Recognition of pyridoxine/pyridoxamine 5'-phosphate oxidase by a minibinder

The surface that this 90-residue minibinder covered on pyridoxine/pyridoxamine 5'-phosphate oxidase from Sphingopyxis alaskensis took in several helices, strands and connecting loops. All structures and outcomes described here were computed, and no affinity was measured.

Target sequence: MRAAAVKFRTCRSTTRVPRIMTARMSDDPLALFDSWFAEARASEPNDSNAMALATATPDGRPSLRMVLLKGHGPDGFVFYTNLDSRKGGELAANPHVALLFHWKSLRRQIRIEGSVAPVDNATADAYFATRSRDSQIGAWASDQSRPLDSRATFEARFAEMQARFAGQDVPRPPRWSGWRVTPERIEFWQDRAHRLHERTLFERTAIGWTKGYLYP

Starting binder sequence: MITVEILAELLEQARLDVQELGRNSSPEVRPELQAALDEYEEAYMAVTAELRRDPSSAEFKRLKKQFIRAAQKIAAFHDELNGGYDYENQ

This is the structural model for those sequences.
Amino acid sequence: MRAAAVKFRTCRSTTRVPRIMTARMSDDPLALFDSWFAEARASEPNDSNAMALATATPDGRPSLRMVLLKGHGPDGFVFYTNLDSRKGGELAANPHVALLFHWKSLRRQIRIEGSVAPVDNATADAYFATRSRDSQIGAWASDQSRPLDSRATFEARFAEMQARFAGQDVPRPPRWSGWRVTPERIEFWQDRAHRLHERTLFERTAIGWTKGYLYP
Amino acid sequence: MITVEILAELLEQARLDVQELGRNSSPEVRPELQAALDEYEEAYMAVTAELRRDPSSAEFKRLKKQFIRAAQKIAAFHDELNGGYDYENQ
């Protein structure tokens, strides 16, 4: 009798609320993202915030490049770019995007699909102000993704912008700004032995998220 | 237009950057990184207190400049220590 009673009480005590904590993280993909991102910051050799950004023309021609995550939370995922670059033009014409994190040290991936909207000017101004002065000057000097005659042309533009802003703070160029991705689908991918990797898919609904699994 | 929420987000991003840089840096660099972060946190406390009191004051403008300079110091460490690895400049 005592052994059976101890088992029941121990089982209840030892299972105290791991389901509530686990269910909150496993049922809220933003909390799960935070957890996986914290692990990636501790494990990746560098640039744990690097992500692939897929964009497309309105008729569906895709392009892809690496960008850096510069904000995340309940409001979505933020990155900054030159609005006149190829990715900037595609985002303005087609707001649908995909993001991919690949954390090799943890054998993990996160895929995010959603849509973009611009960050407000106060947010973009504040972030730009925290960048190094050389990066700020580079933002003024760069016609990102456009053909460049030579490296000397870029170096001359850089020197011109240094002179233009000599002795003063560098303001944000209007074409340098950020995008916020509102996530609609988020997949967490974890490698497992025998290629039996786990794929957990969250899809946004009017009141939250549904959670499902995908075959490996 | 700048808000306490915006300033807090900038500080949080810097904390995450310093954490990652510190793990990947030599022991000799870690005290300098921590000192730069401590300075930034002090500037944050000062600028947010004055923002709540009087965002139009000359003191707020001065404290905001101090906050920005402290942030740029951390950005300079990031640029120096994280090398030039950058996929597409942002």

The starting binder met the target with its first helix, its third helix and its C-terminal tail. Each mutant was made from the best design so far, called the current lead, and compared with it.

1. After Asp86 to Thr and Gln90 to Thr, predicted affinity stood about level with that of the starting design. In the tail, position 86 had no steady contact in either form. Gln90 had only grazed the target, whereas Thr90 packed against target Asn82 and Trp176 and hydrogen-bonded through its backbone to Thr81 and Lys87. The pose shifted, the added contacts brought no net gain, and neither mutation was kept.

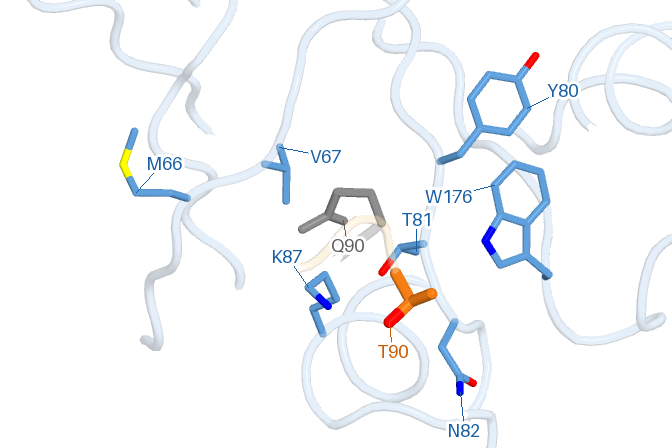
Gln90 to Thr, with the old side chain gray, the new one orange and target residues, including Thr81, Asn82, Lys87 and Trp176, blue. The close-ups each come from a single predicted structure, whose polar contacts are dashed; the text counts only contacts that most of the models share.

2. With Arg23 to Asn and Ile68 to Phe in place, predicted binding rose. On the first helix, Asn23 gave up the arginine's hydrogen bonds to the backbone of target Arg41, Ala42 and Glu44, although binder Asn24 picked up the last. On the third helix, Ile68 had touched only target Ala129, while Phe68 also covered Ala126 and Thr130. A broad ring plausibly suited these small side chains, but this mutant alone could not apportion credit. Both mutations were carried forward.

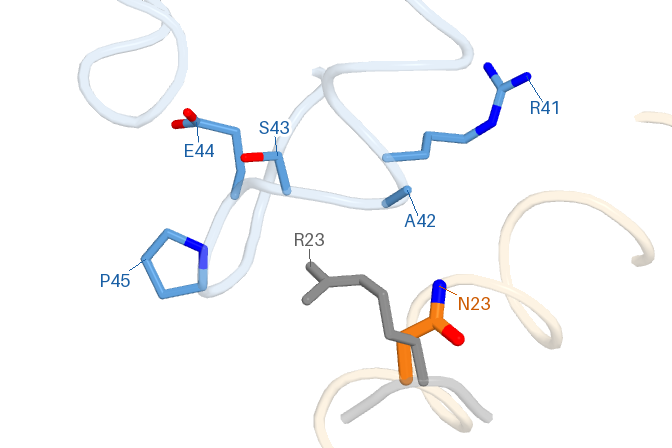
Arg23 to Asn beside target residues Arg41 through Pro45.

3. Upon mutation of Arg15 to Gln, the complex was predicted to form slightly more readily. This first-helix arginine had no steady partner, and the glutamine merely brushed target Cys11 in a shifted pose. The contacts offered little explanation for the small gain, but Gln15 joined the current lead.

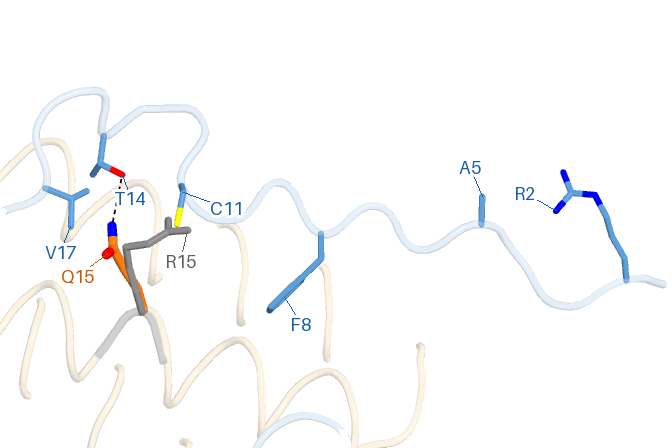
Arg15 to Gln with target residues including Phe8, Cys11 and Thr14.

4. For Glu39 to Ala, the computed effect on binding had no clear direction. Neither side chain made steady contact from this second-helix position, so the carboxylate was probably dispensable. Some contacts changed elsewhere as the pose moved, and the current lead was retained.

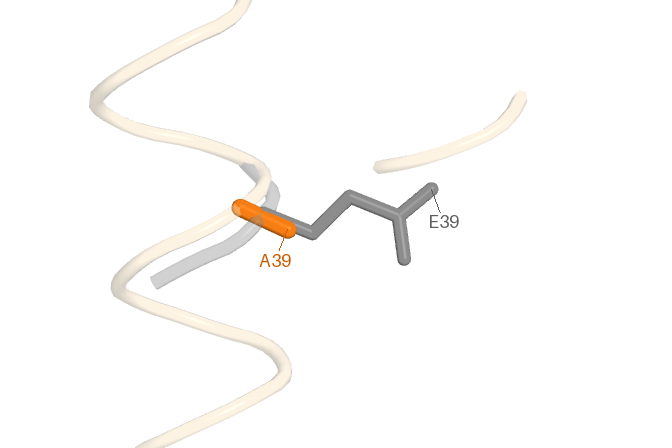
Glu39 to Ala, with no target residue near enough to be drawn.

5. There was reason to expect that Tyr44 to Phe made binding neither stronger nor weaker. The mutation removed a hydroxyl from another second-helix residue that had no lasting contact before or after. The shifted pose added a hydrogen bond from the backbone of binder Asn89 to target Gln144, without evident benefit, and Tyr44 stayed.

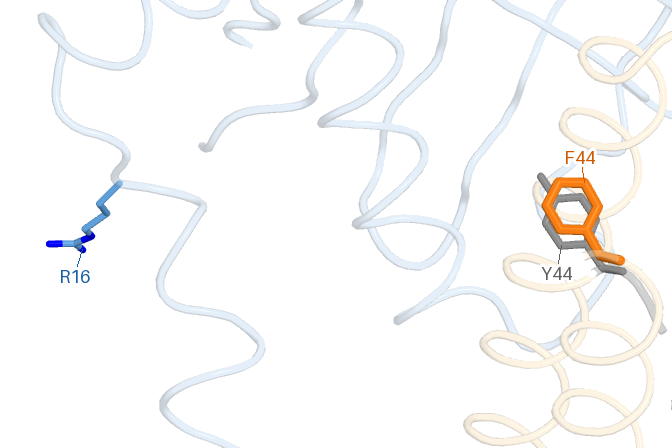
Tyr44 to Phe with target Arg16.

6. After Leu16 to Ala and Asn23 to Arg, modelled binding moved neither up nor down relative to the current lead. On the first helix, Ala16 still rested against target Arg41, and the restored Arg23 again bonded to the backbone of target Arg41 and Glu44. Binder Ile6 meanwhile left target Ala122. The effects may have been small or may have cancelled, and neither mutation was adopted.

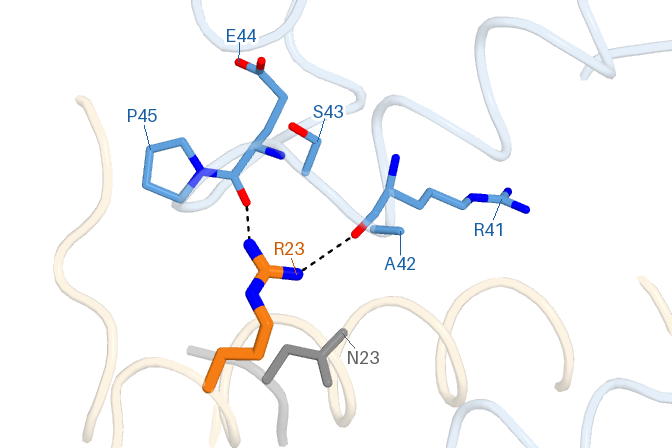
Asn23 to Arg beside target residues Arg41 through Pro45.

7. After Phe68 to Ile, predicted affinity stood below that of the current lead. Isoleucine held on to target Ala129 and Thr130 but no longer reached Ala126, and binder Gln72 lost its hydrogen bond to the Ala129 backbone as the pose shifted. This reversal isolated position 68 and suggested that the ring had contributed to the second mutant's gain. Phe68 was retained.

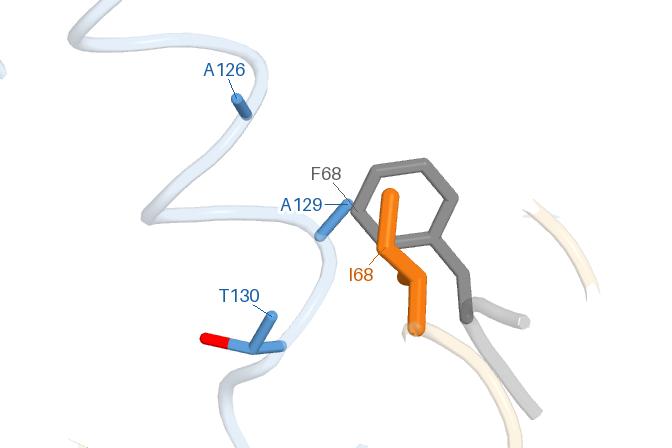
Phe68 to Ile with target Ala126, Ala129 and Thr130.

8. With Gln13 to Asn and Tyr87 to Pro in place, computed binding rose. On the first helix, Gln13 had scarcely touched target Lys70, whereas the shorter Asn13 packed against it and hydrogen-bonded to its backbone. In the tail, Tyr87 had engaged target Asp47, Ala50, Met66 and Leu68, of which Pro87 kept only Leu68, while binder Asp86 gained a hydrogen bond to target Ser135. Proline restricts the backbone and may have positioned its neighbours, although the two effects were not separated. Both mutations entered the current lead.

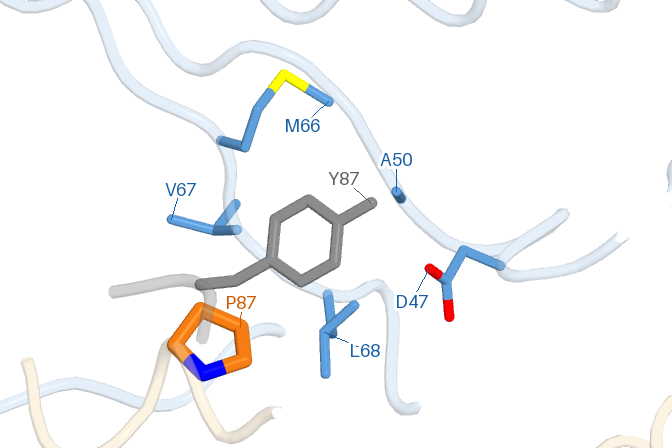
Tyr87 to Pro with target Asp47, Ala50, Met66, Val67 and Leu68.

9. Upon mutation of Leu16 to Glu and Glu88 to Leu, the complex was predicted to form less readily. Glu16 traded packing on target Phe37 and Asn49 for a salt bridge to Arg41 and a hydrogen bond to His72. In the tail, Leu88 still touched target Tyr80 and Trp176 but could not reproduce the glutamate's hydrogen bond to Tyr127 or salt bridge to Arg131. Either exchange could have been costly, and both were discarded.

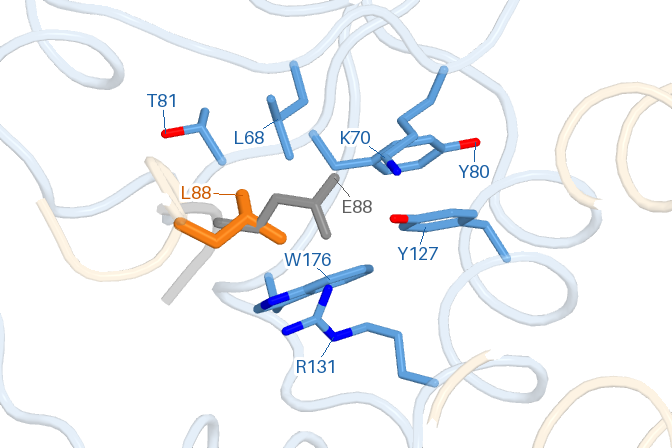
Glu88 to Leu among target residues including Tyr80, Tyr127, Arg131 and Trp176.

10. For Ile6 to Ser together with Asp86 to Tyr, the direction of predicted binding was steeply downward. On the first helix, Ile6 had packed against target Ala122 and Thr123, whereas the small, polar serine made no steady contact. Tyr86 lay against target Met66 in a shifted pose, without the aspartate's salt bridge to Arg131 or hydrogen bond to Ser135. Losing two separate anchors at once may explain the size of the fall. The mutant was set aside.

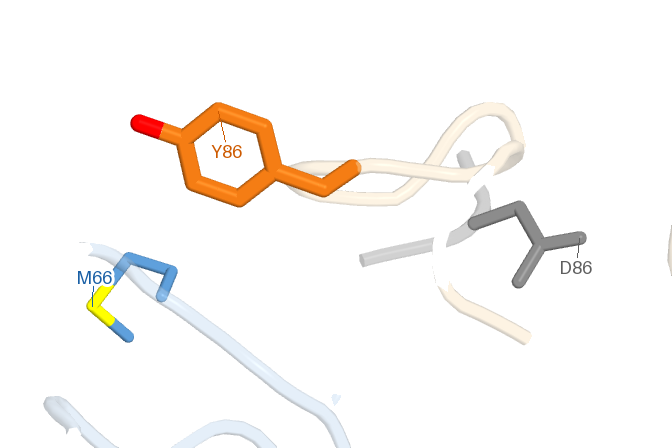
Asp86 to Tyr with target Met66, the old binder laid onto the new pose.

11. There was reason to expect that Leu10 to Thr and Phe68 to His made binding far weaker. From the first and third helices, Leu10 and Phe68 had together covered target Ala126, Tyr127, Ala129 and Thr130. Thr10 kept only Ala126 and His68 only Ala129, and binder Glu20 lost its hydrogen bonds to target Ser48. Smaller, more polar side chains apparently covered this helical patch poorly, and neither was kept.

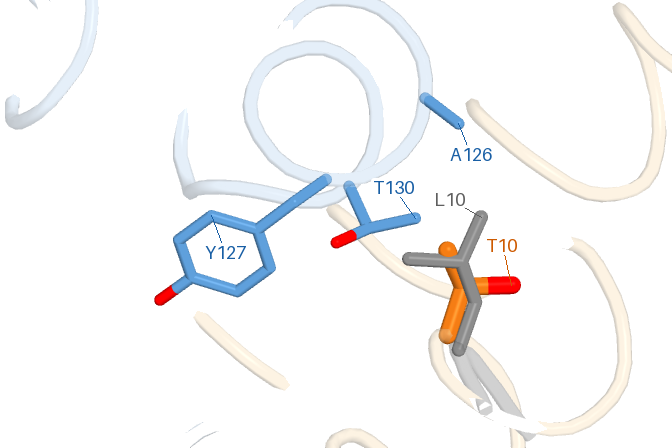
Leu10 to Thr with target Ala126, Tyr127 and Thr130.

12. After Glu9 to Asn, modelled binding moved upward relative to the current lead. Glu9 had simply rested on target Gly71, whereas Asn9 hydrogen-bonded to the backbone of target Lys70, as binder Asn13 did one turn further along the first helix. Unlike a carboxylate, an amide can donate hydrogen bonds as well as accept them, which probably suited this stretch of strand. Asn9 was carried forward.

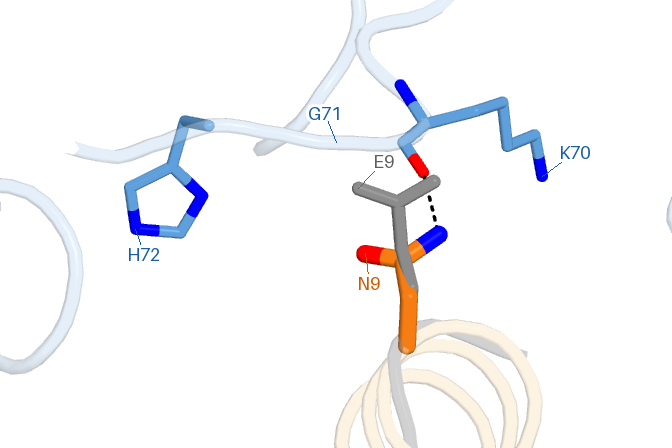
Glu9 to Asn with target Lys70, Gly71 and His72.

13. After Asn23 to Arg and Ala75 to Ser, predicted affinity stood about level with that of the current lead. Arg23 again reached the backbone of target Arg41 and Glu44. On the third helix, Ser75 kept the alanine's packing on target Arg131 and Ser132 and added a hydrogen bond to the Ser132 backbone. Binder Asn24, however, lost its bond to target Glu44 and its packing on Pro45, perhaps offsetting these gains. The current lead was unchanged.

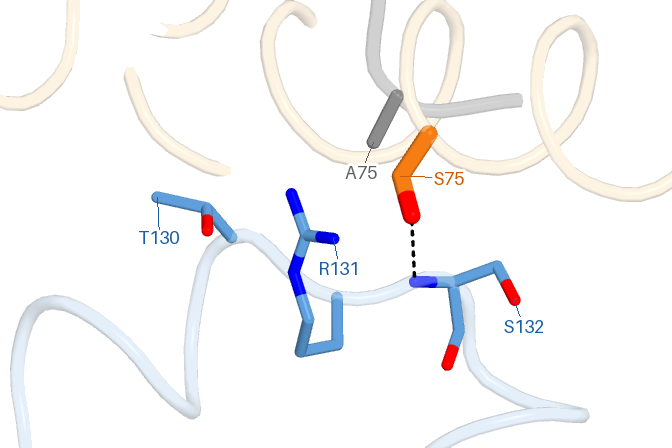
Ala75 to Ser with target Thr130, Arg131 and Ser132.

14. With Asn13 to Met and Phe68 to Ile in place, predicted binding fell. Met13 packed against target Phe37 and Lys70, but the hydrogen bonds to the Lys70 backbone from binder positions 9 and 13 both vanished. Ile68 touched only target Ala129. Because that mutation had already been unfavorable alone, the methionine's share remained uncertain. Both were dropped.

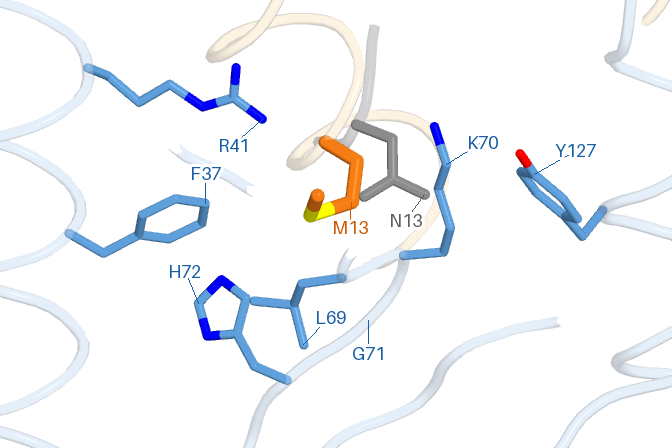
Asn13 to Met among target residues including Phe37, Lys70 and Gly71.

15. Upon mutation of His78 to Lys, the complex was predicted to form about as readily as before. On the third helix, His78 had only skimmed target Asp47, and Lys78 placed a positive charge near target Lys70. Any repulsion between these flexible side chains seemed mild, or was offset elsewhere. His78 remained.

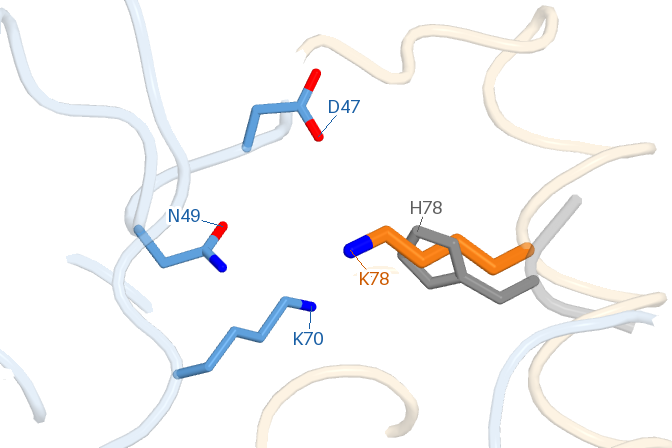
His78 to Lys with target Asp47, Asn49 and Lys70.

16. For Glu88 to Leu on its own, the direction of computed binding was downward. Leucine packed against target Tyr80 and Trp176, but the hydrogen bonds to Tyr127 and Trp176 and the salt bridge to Arg131 disappeared as the pose shifted. Despite its aromatic lining, the site appeared to prefer a carboxylate, which could also account for at least part of the ninth mutant's loss. Glu88 was retained.

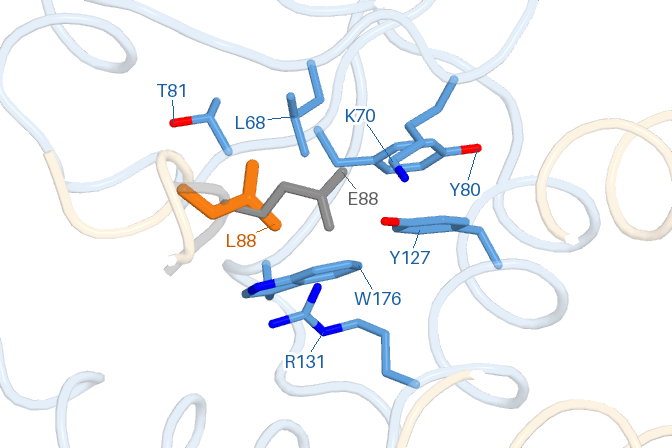
Glu88 to Leu with target residues including Leu68, Tyr80, Tyr127, Arg131 and Trp176.

17. There was reason to expect that Gln19 to Glu and Glu41 to Gln left binding about as strong as before. On the first helix, position 19 exchanged packing on target Phe8 for a salt bridge to target Arg41. On the second, binder position 41 exchanged contact with target Cys11 for a hydrogen bond to the backbone of target Ala4. Hydrogen bonds lost by binder Glu20 and Asn24 may have balanced the new ones, and neither mutation was adopted.

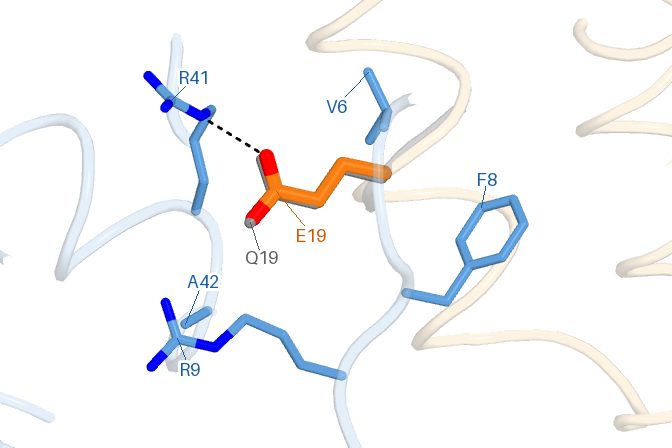
Gln19 to Glu with target residues including Phe8, Arg9 and Arg41.

The best design overall was the twelfth mutant, which carried Glu9 to Asn, Gln13 to Asn, Arg15 to Gln, Arg23 to Asn, Ile68 to Phe and Tyr87 to Pro. It was predicted to bind far better than the starting design, and its interface was modelled with confidence.

Final binder sequence: MITVEILANLLENAQLDVQELGNNSSPEVRPELQAALDEYEEAYMAVTAELRRDPSSAEFKRLKKQFFRAAQKIAAFHDELNGGYDPENQ

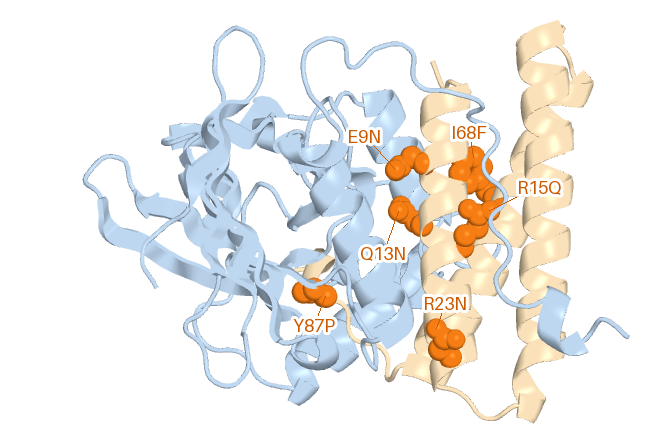
The whole final complex, with the target pale blue, the binder pale orange and the side chains that differ from the start as orange spheres.

The predictions favored hydrophobic cover for the target helix running from Ala122 to Thr130, supplied by binder Ile6, Leu10 and Phe68. The evidence was clearest at position 68, where phenylalanine outperformed isoleucine in a direct comparison. Beside the backbone of target Lys70 they favored short, neutral amides: Asn9, tested alone, and Asn13, which arrived together with Pro87. In the tail they favored carboxylates around target Arg131, with binder Glu88 also bonding to target Tyr127 and, on less direct evidence, binder Asp86 serving a similar role at target Ser135. Binder Glu20, Asn24, Gln72, Asp79, Asn82 and Asn89 supplied further hydrogen bonds but were never varied.

The changes to avoid, by the same predictions, were smaller or more polar residues over the helical patch and uncharged, hydrophobic replacements for the tail's acids, although several of these were tested only in pairs. Mutants altered on the second helix brought no predicted gain, nor did those that added a hydrogen bond or salt bridge while neighbouring ones were lost.